A tryptophan set in a β-strand is the most distinctive residue of this site on the target, a GNAT family acetyltransferase from Actinomycetes.

Target sequence: MQDEVREAAGIWARAKAHRDQSPEDTVEQTTPGILRRLSLEGAELFLARQDGRAVGFALVAPRPQTLEVFYLAVDPEAWGSGVGTRLLREVDEHARTIGRDTLELWVIADNDRAIGVYERAGWVATDEVQVDAGRLERRFLRHLR

Starting 63-residue minibinder: VDDKLRWLKEILKNGVIISRATIRKGGRIYFYRMWLDENGEPVAEFIKEEPDENPDLDSSRVN

The predicted pose of the binder on its target:
């Protein structure tokens, strides 16, 4: 678990730096946020590997009526290889296993690449936004059959 | 909160769809309903505030 948390922290640092066009945070800087989310009741960390190397992760936890995806990130070097789609499928299966038919996430409202990935996977934008750390985020929902 | 509401009102006026907004500040979450009035001016109505049970949490993202 500690090694997996460090792998996820590294992926997040690279993905966030690429998204924000900013210097990469250290693993030490990104690890606390991941640990806080893992402390949530029923939290689960899913890692995707390519040739033994962790290249993507999802971190989820149940809410009263939904499963919330708090992180979904793919190493920029592995974009376009289906990793994000595999992670979203694992998250869907987990939601079914725990009896949630609705999933939710928040995405930076102008992150067109990520929104495209979510929409192709059946997520739908809502009219709800939030301002967090000076960023505008939009809530997306996915309803399982 | 006031400067973030002004920013949200400008975004709404420029055609971005928003009907509900939340603002996280000082360990609390502030909830608003928003719309354009008959003159096309953005309006925000305060709904409630609640403790932020998960302060400093990042939102979900795909890169």

All structures and outcomes here were computed, so each verdict reflects a prediction and no measured affinity.

At the start, binder residues 17 to 24, a loop and the first strand, ran alongside target residues 127 to 132. The binder's first helix rested on target Val131 and Leu136, and its C-terminal tail reached target Leu72. Each step made swaps in the best design so far, and they were carried forward only where stated.

Step 1 combined p.Ser19Ala, p.Arg24Lys, p.Asn54Met and p.Arg61Tyr, and predicted binding was reduced. Binder Ser19 and Arg61 had made backbone hydrogen bonds to target Asp127 and Leu72, respectively, while binder Arg24 lay against target Asp132. The variant could not be placed reliably, leaving the cause open.

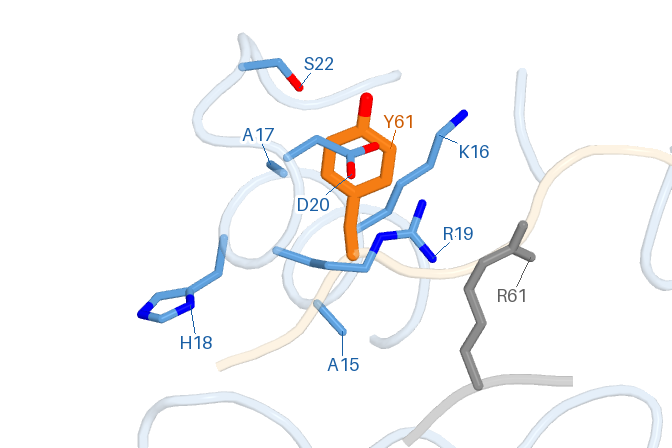
The swap p.Arg61Tyr on the earlier pose near target Lys16 and Arg19, with the old side chain gray, the new one orange and target residues blue. The close-ups each come from a single predicted structure, whose polar contacts are dashed; the text goes by what most predictions agree on, which may be fewer bonds.

In step 2, p.Ser19Ile, p.Leu57Asp, p.Ser60Ala and p.Asn63Gln were predicted to be severely damaging. At the tail's tip, Asn63 had touched target Ala15 and Trp79, whereas binder Leu57 and Ser60 had made little contact. A branched side chain at binder position 19 may have disturbed backbone pairing, but there was no dependable structure to check.

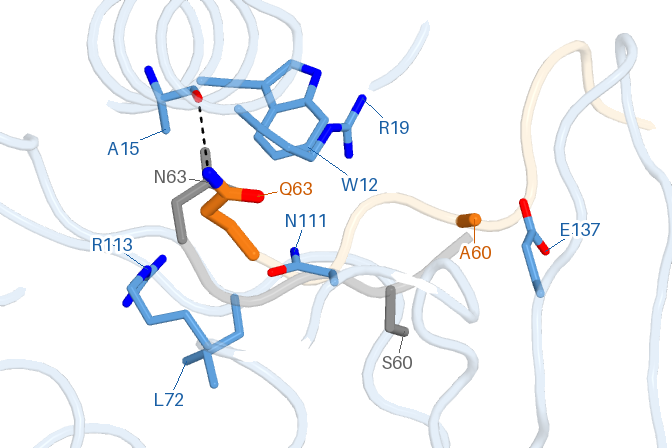
The swaps p.Asn63Gln and p.Ser60Ala with target Trp12, Ala15 and Arg113.

Step 3 made the single swap p.Thr22Arg, and predicted affinity was much higher. In the binder's first strand, threonine had offered only backbone hydrogen bonds to target Val129 and Val131. Arginine kept these, lay against target Trp106 and Gln130, and formed a salt bridge with target Glu128. Its reach and charge apparently outweighed any repulsion from nearby target Arg139. The swap was kept.

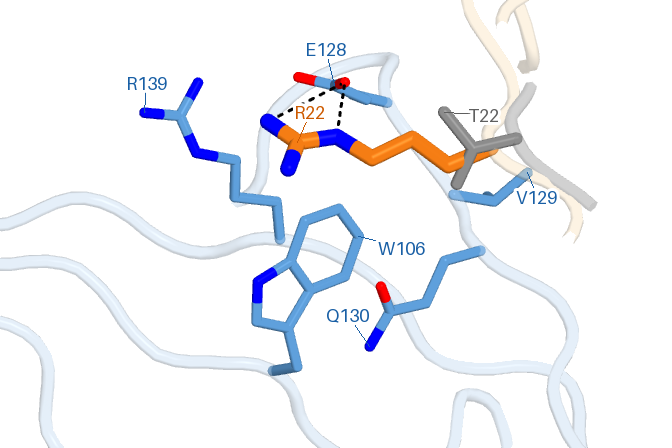
The swap p.Thr22Arg among target Trp106, Glu128, Gln130 and Arg139.

With p.Ile11Leu and p.Ile17Arg in step 4, predicted binding improved. Binder helix position 11 covered target Leu136 with either side chain. In the binder loop, Arg17 preserved the contact with target Asp127 and the backbone hydrogen bond to target Arg138, and added a salt bridge to that aspartate. The charge pair was a plausible source of the gain, although neither swap was tested alone. The tail lost contacts with target Arg37 and Ile108. Both swaps were carried forward.

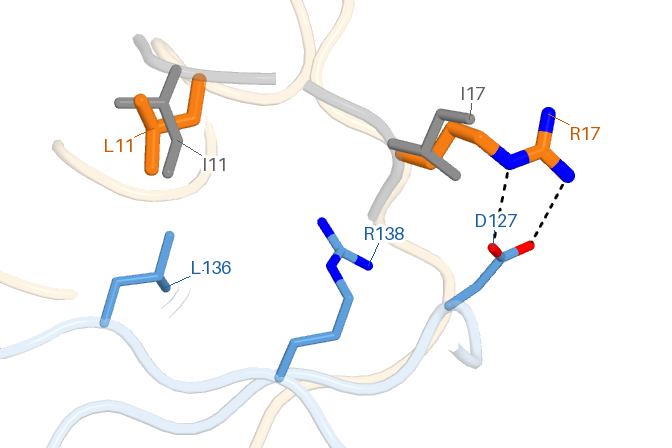
The swaps p.Ile17Arg and p.Ile11Leu with target Asp127, Leu136 and Arg138.

Step 5 paired p.Arg22Met with p.Asp56Glu and was predicted to destabilize the complex. Methionine retained the backbone pairing and the packing against target Trp106 and Gln130, but could not form the salt bridge to target Glu128. In the tail, residue 56 moved its salt bridge from target Arg37 to Arg36. Length without charge seemed insufficient at binder position 22, though the tail swap may have contributed.

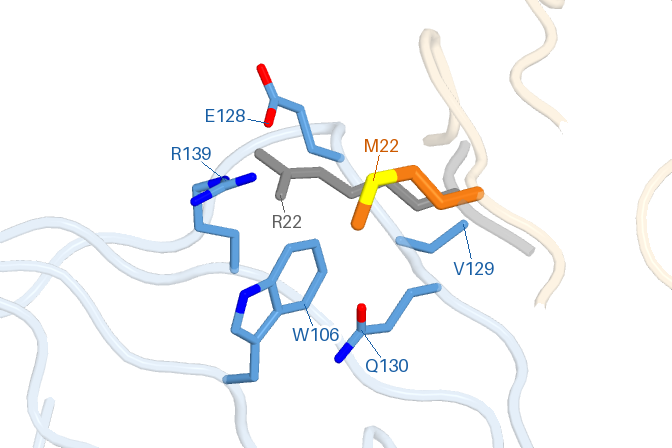
The swap p.Arg22Met beside target Trp106, Glu128 and Gln130.

Step 6 introduced p.Leu8Pro, p.Arg20Met, p.Pro55Tyr and p.Asp58Lys, leaving the design far less likely to bind, by the model. Binder helix positions 4 and 8 both came off target Val131, consistent with proline's tendency to break helices. Binder residue 20 lost its salt bridge to target Glu128 and its backbone bond to target Asp127, and binder residue 55 let go of target Arg36. New contacts, including a backbone bond from binder Lys58 to target Gln130, evidently did not compensate.

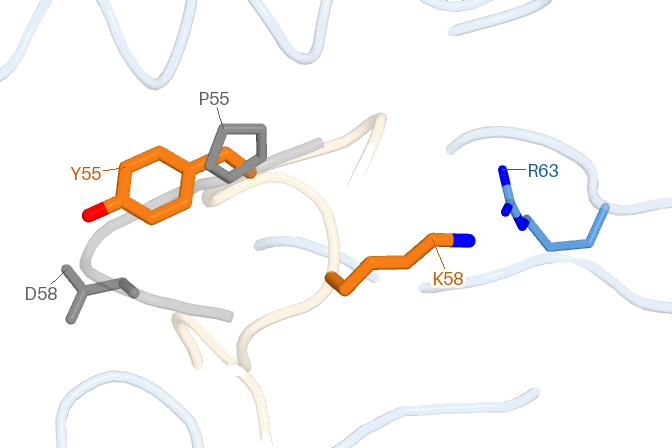
The swaps p.Asp58Lys and p.Pro55Tyr with target Arg63, the old binder overlaid on the new pose.

After p.Leu57Phe and p.Ser59Thr in step 7, predicted binding was essentially unchanged. Tail residue 57 only grazed target Asp132 in either form, giving the ring little to cover. Binder Thr59 gained hydrogen bonds to target Gln130 and Glu137 without evident benefit.

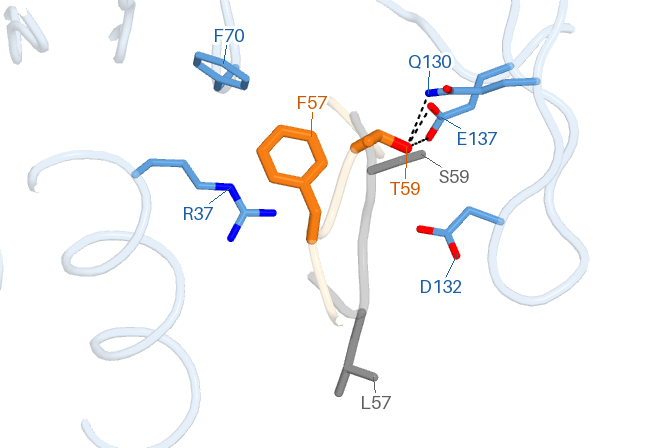
The swaps p.Ser59Thr and p.Leu57Phe near target Gln130, Asp132 and Glu137.

Step 8, p.Val62Ala, was predicted to be tolerated. This tail valine had only brushed the target around Leu72 and Tyr118, while alanine settled against target Val107 and Tyr118. Valine's extra bulk appeared dispensable.

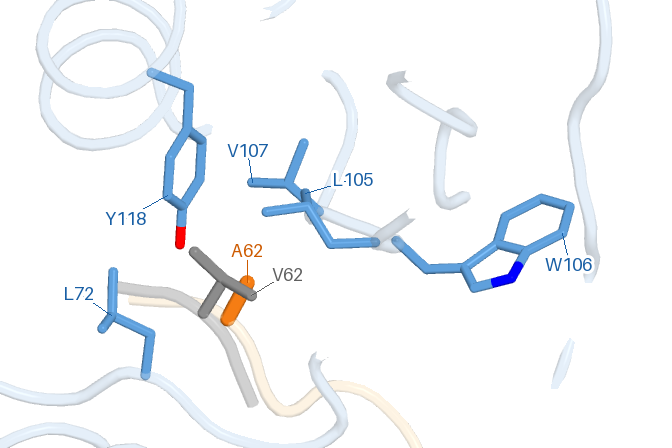
The swap p.Val62Ala with target Leu72, Val107 and Tyr118.

Step 9 tried p.Ser60Ala together with p.Val62Ala, and predicted affinity stayed about level. Binder Ala62 now rested on target Leu72 and Tyr118. Binder position 60 remained at the fringe of the interface, suggesting that its hydroxyl had done little.

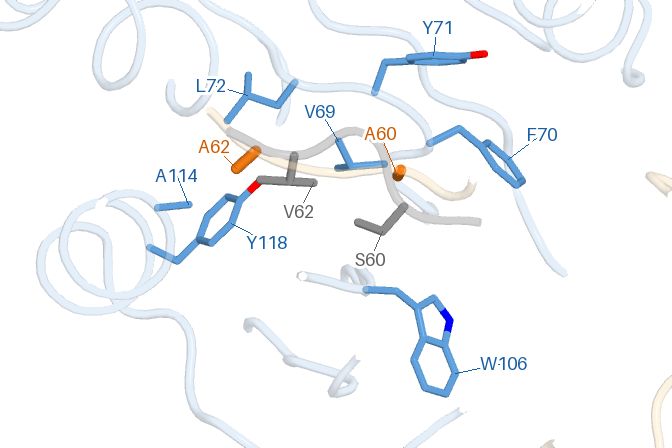
The swaps p.Val62Ala and p.Ser60Ala near target Phe70, Leu72 and Tyr118.

In step 10, p.Asn54Leu, p.Asp56Phe, p.Asp58Val and p.Arg61Phe made no clear difference to predicted binding. Binder Leu54 met target Leu40 and Phe70, and binder Phe61 met target Leu72 and Tyr118, while binder Val58 stayed peripheral. Target Arg37 lost both a repulsive neighbour, binder Arg61, and a salt-bridge partner, binder Asp56. Gains and losses in this greasier tail may have cancelled.

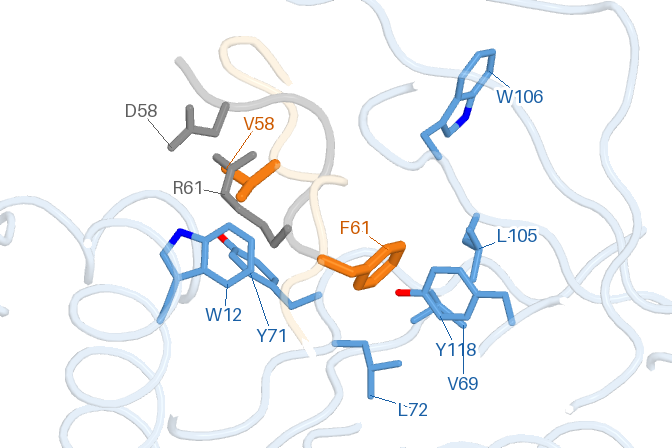
The swaps p.Arg61Phe and p.Asp58Val with target Trp12, Leu72 and Tyr118, the old binder overlaid on the new pose.

Step 11 tested p.Asn63Gln alone, which was predicted to be neutral. The binder's last residue gave up a backbone hydrogen bond to target Arg113, while binder Asp56 gained a salt bridge to target Arg36. This suggested that the swap was not by itself responsible for the drop in step 2, although the background differed.

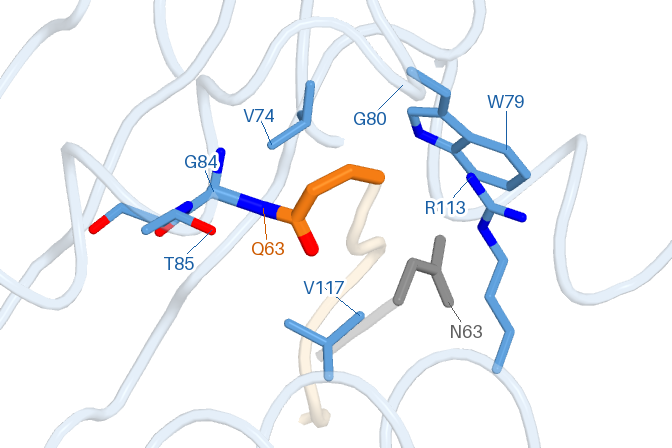
The swap p.Asn63Gln near target Val74, Trp79 and Arg113, the old binder overlaid on the new pose.

With p.Arg17Met and p.Ile18Ser in step 12, predicted affinity fell sharply. These loop swaps removed the charge that had paired with target Asp127 and the hydrophobic side chain that had covered target Val129. Either loss could have mattered, and the model found no trustworthy arrangement of the complex.

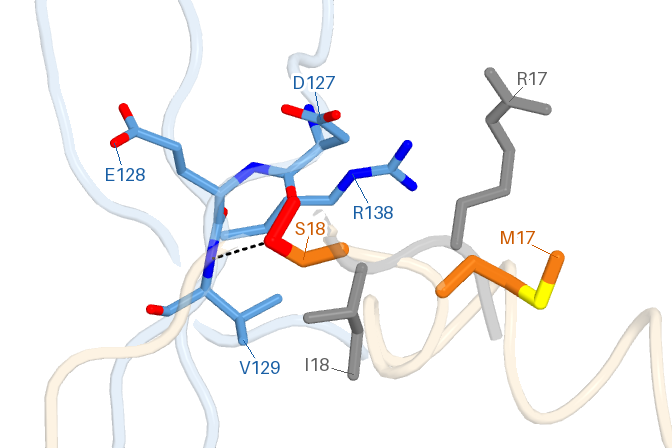
The swaps p.Ile18Ser and p.Arg17Met with target Asp127, Val129 and Arg138.

Step 13, p.Arg24Lys, left the design about as likely to bind, by the model. Lysine maintained the strand's backbone bond to target Val131 and exchanged a hydrogen bond to target Gln130 for a salt bridge to target Asp132. It also approached the positive charge of target Arg37, so the trade was plausibly even.

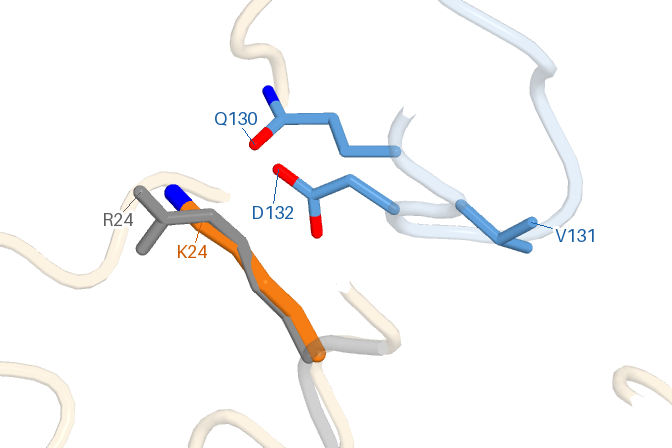
The swap p.Arg24Lys beside target Gln130, Val131 and Asp132.

Step 14 combined p.Arg22Lys and p.Ile23Pro and was predicted to destabilize the complex greatly. Binder Ile23 had scarcely contacted target Val131, but it sat between two residues whose backbones bonded to the target. Proline lacks an amide hydrogen and fits strands poorly, so it may have distorted that pairing. With no reliable structure and no separate test, lysine's ability to replace arginine remained unknown.

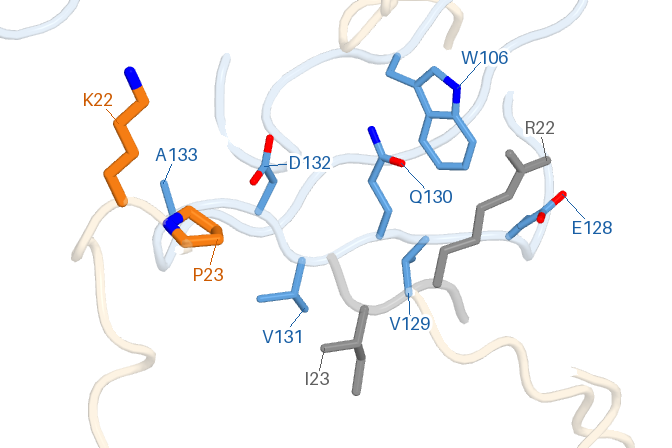
The swaps p.Arg22Lys and p.Ile23Pro on the earlier pose, with target Trp106, Glu128 and Val131.

In step 15, p.Arg61Leu was predicted to be tolerated. The swap removed a positive tail charge near target Arg37 and shifted packing from target Phe70 to Tyr71, while binder Asp56 picked up a salt bridge to target Arg36. The contacts did not explain why this brought no gain.

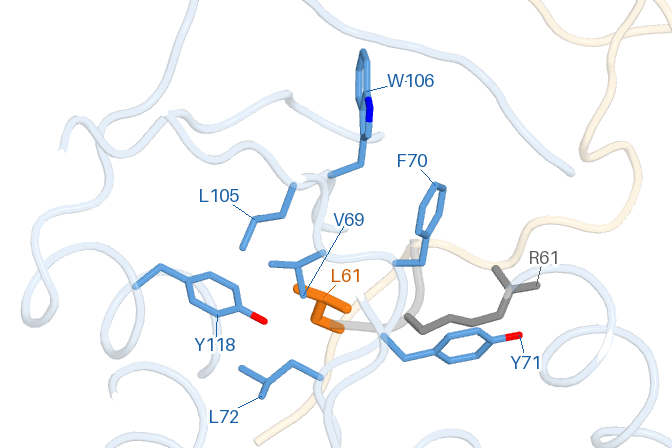
The swap p.Arg61Leu with target Phe70, Tyr71 and Leu72.

Step 16 brought p.Asp56Asn and p.Asn63His, with predicted binding much the same. Binder residue 56 traded its salt bridge to target Arg37 for a hydrogen bond to target Asp132, and binder residue 63 lost its backbone bond to target Arg113. Neither original tail contact seemed essential.

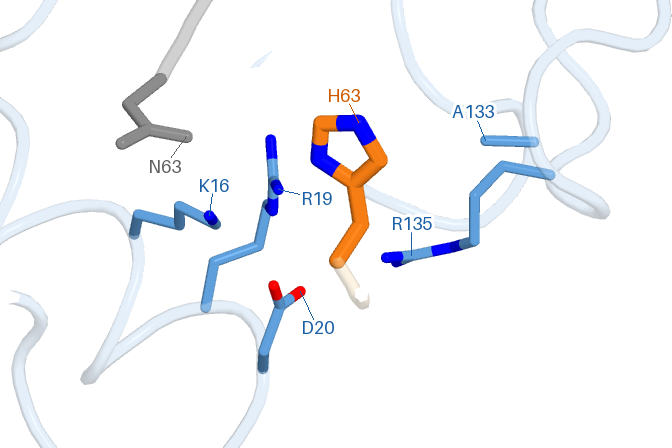
The swap p.Asn63His near target Lys16 and Arg19, the old binder overlaid on the new pose.

In step 17, p.Lys4Glu, p.Asn54Asp, p.Leu57Asp and p.Val62Lys were predicted to be advantageous. Binder Asn54 had leaned on target Arg37 and Leu40, whereas aspartate formed salt bridges with target Arg36 and Arg37. Binder Lys62 gained a backbone hydrogen bond to target Arg19, helix position 4 stayed on target Val131, and binder Asp57 had no lasting contact. A more acidic tail may have suited these basic target helices, even with binder Asp58 now close to target Asp25. No swap could be credited individually, and all four were kept.

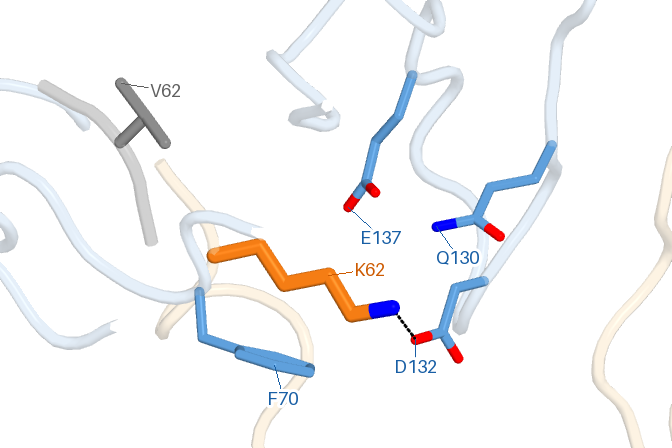
The swap p.Val62Lys with target Phe70, Gln130 and Glu137, the old binder overlaid on the new pose.

Step 18 applied p.Glu4Leu, p.Asp54Glu, p.Pro55Asp and p.Asn63Gln, and predicted affinity held steady. Binder Leu4 still touched target Val131, and binder Glu54 found a different salt-bridge partner in target Arg63. Binder residue 55 lost its backbone bond to target Arg36, while binder Gln63 nestled among target Ala15, Val74 and Trp79. The tail again seemed to have several comparable arrangements.

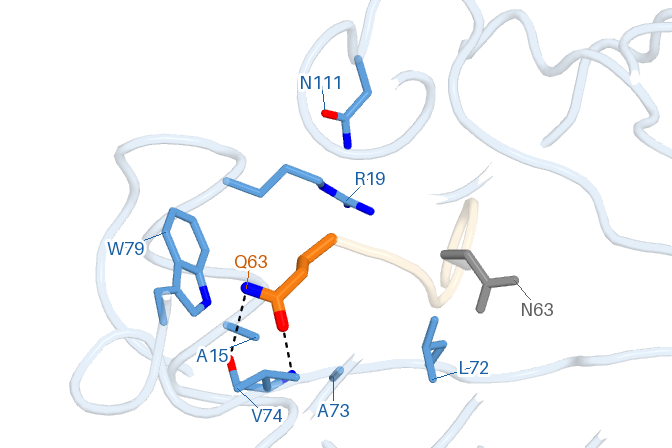
The swap p.Asn63Gln among target Ala15, Val74 and Trp79, the old binder overlaid on the new pose.

After p.Arg22Gln, p.Arg24Glu, p.Asp56Thr and p.Ser60Pro in step 19, predicted binding was reduced. Like methionine earlier, binder Gln22 kept its packing and backbone bonds but lacked the salt bridge to target Glu128. Binder Glu24 put a negative charge beside target Asp132 and lost the hydrogen bond to target Gln130. In the tail, Thr56 made little contact, Pro60 added packing, and Asp58 lost a salt bridge to target Lys16. Poorer charge matching along the strand was a likely, though unisolated, cause.

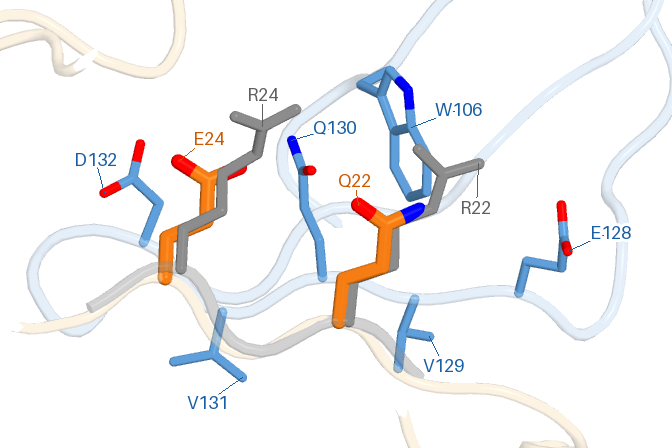
The swaps p.Arg22Gln and p.Arg24Glu with target Trp106, Glu128 and Asp132.

The best design overall came from step 17, with predicted binding far better than at the start. It carried p.Lys4Glu, p.Ile11Leu, p.Ile17Arg, p.Thr22Arg, p.Asn54Asp, p.Leu57Asp and p.Val62Lys.

Final sequence: VDDELRWLKELLKNGVRISRARIRKGGRIYFYRMWLDENGEPVAEFIKEEPDEDPDDDSSRKN

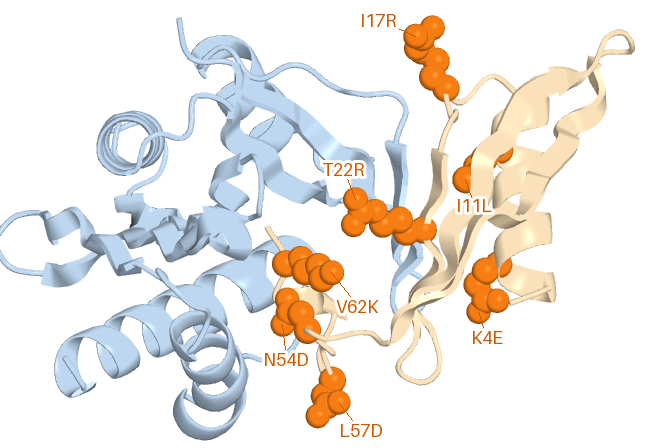
The whole final complex, with the target pale blue, the binder pale orange and side chains that differ from the start as orange spheres.

The predictions favored a binder that paired its backbone, at positions 19, 20, 22 and 24, with target Asp127, Val129 and Val131, and presented positive side chains to that acidic stretch. Binder Arg22 had the clearest support, reaching both target Trp106 and Glu128. Binder position 24 accepted arginine or lysine, and arginine at 17 was favored as part of a pair of swaps. Hydrophobic binder residues Trp7, Leu8, Leu11 and Ile18 covered target Val129, Val131 and Leu136. The tail tolerated many changes, and an acid at its position 54, facing target arginines, may have helped, whereas extra hydrophobic bulk brought no predicted gain.

What the predictions disfavored, always in combined swaps, was proline within the binder's contacting helix or strand, an uncharged residue at 22, an acid at 24, replacement of Ser19 or Arg20, and loss of the charged and hydrophobic pair at 17 and 18.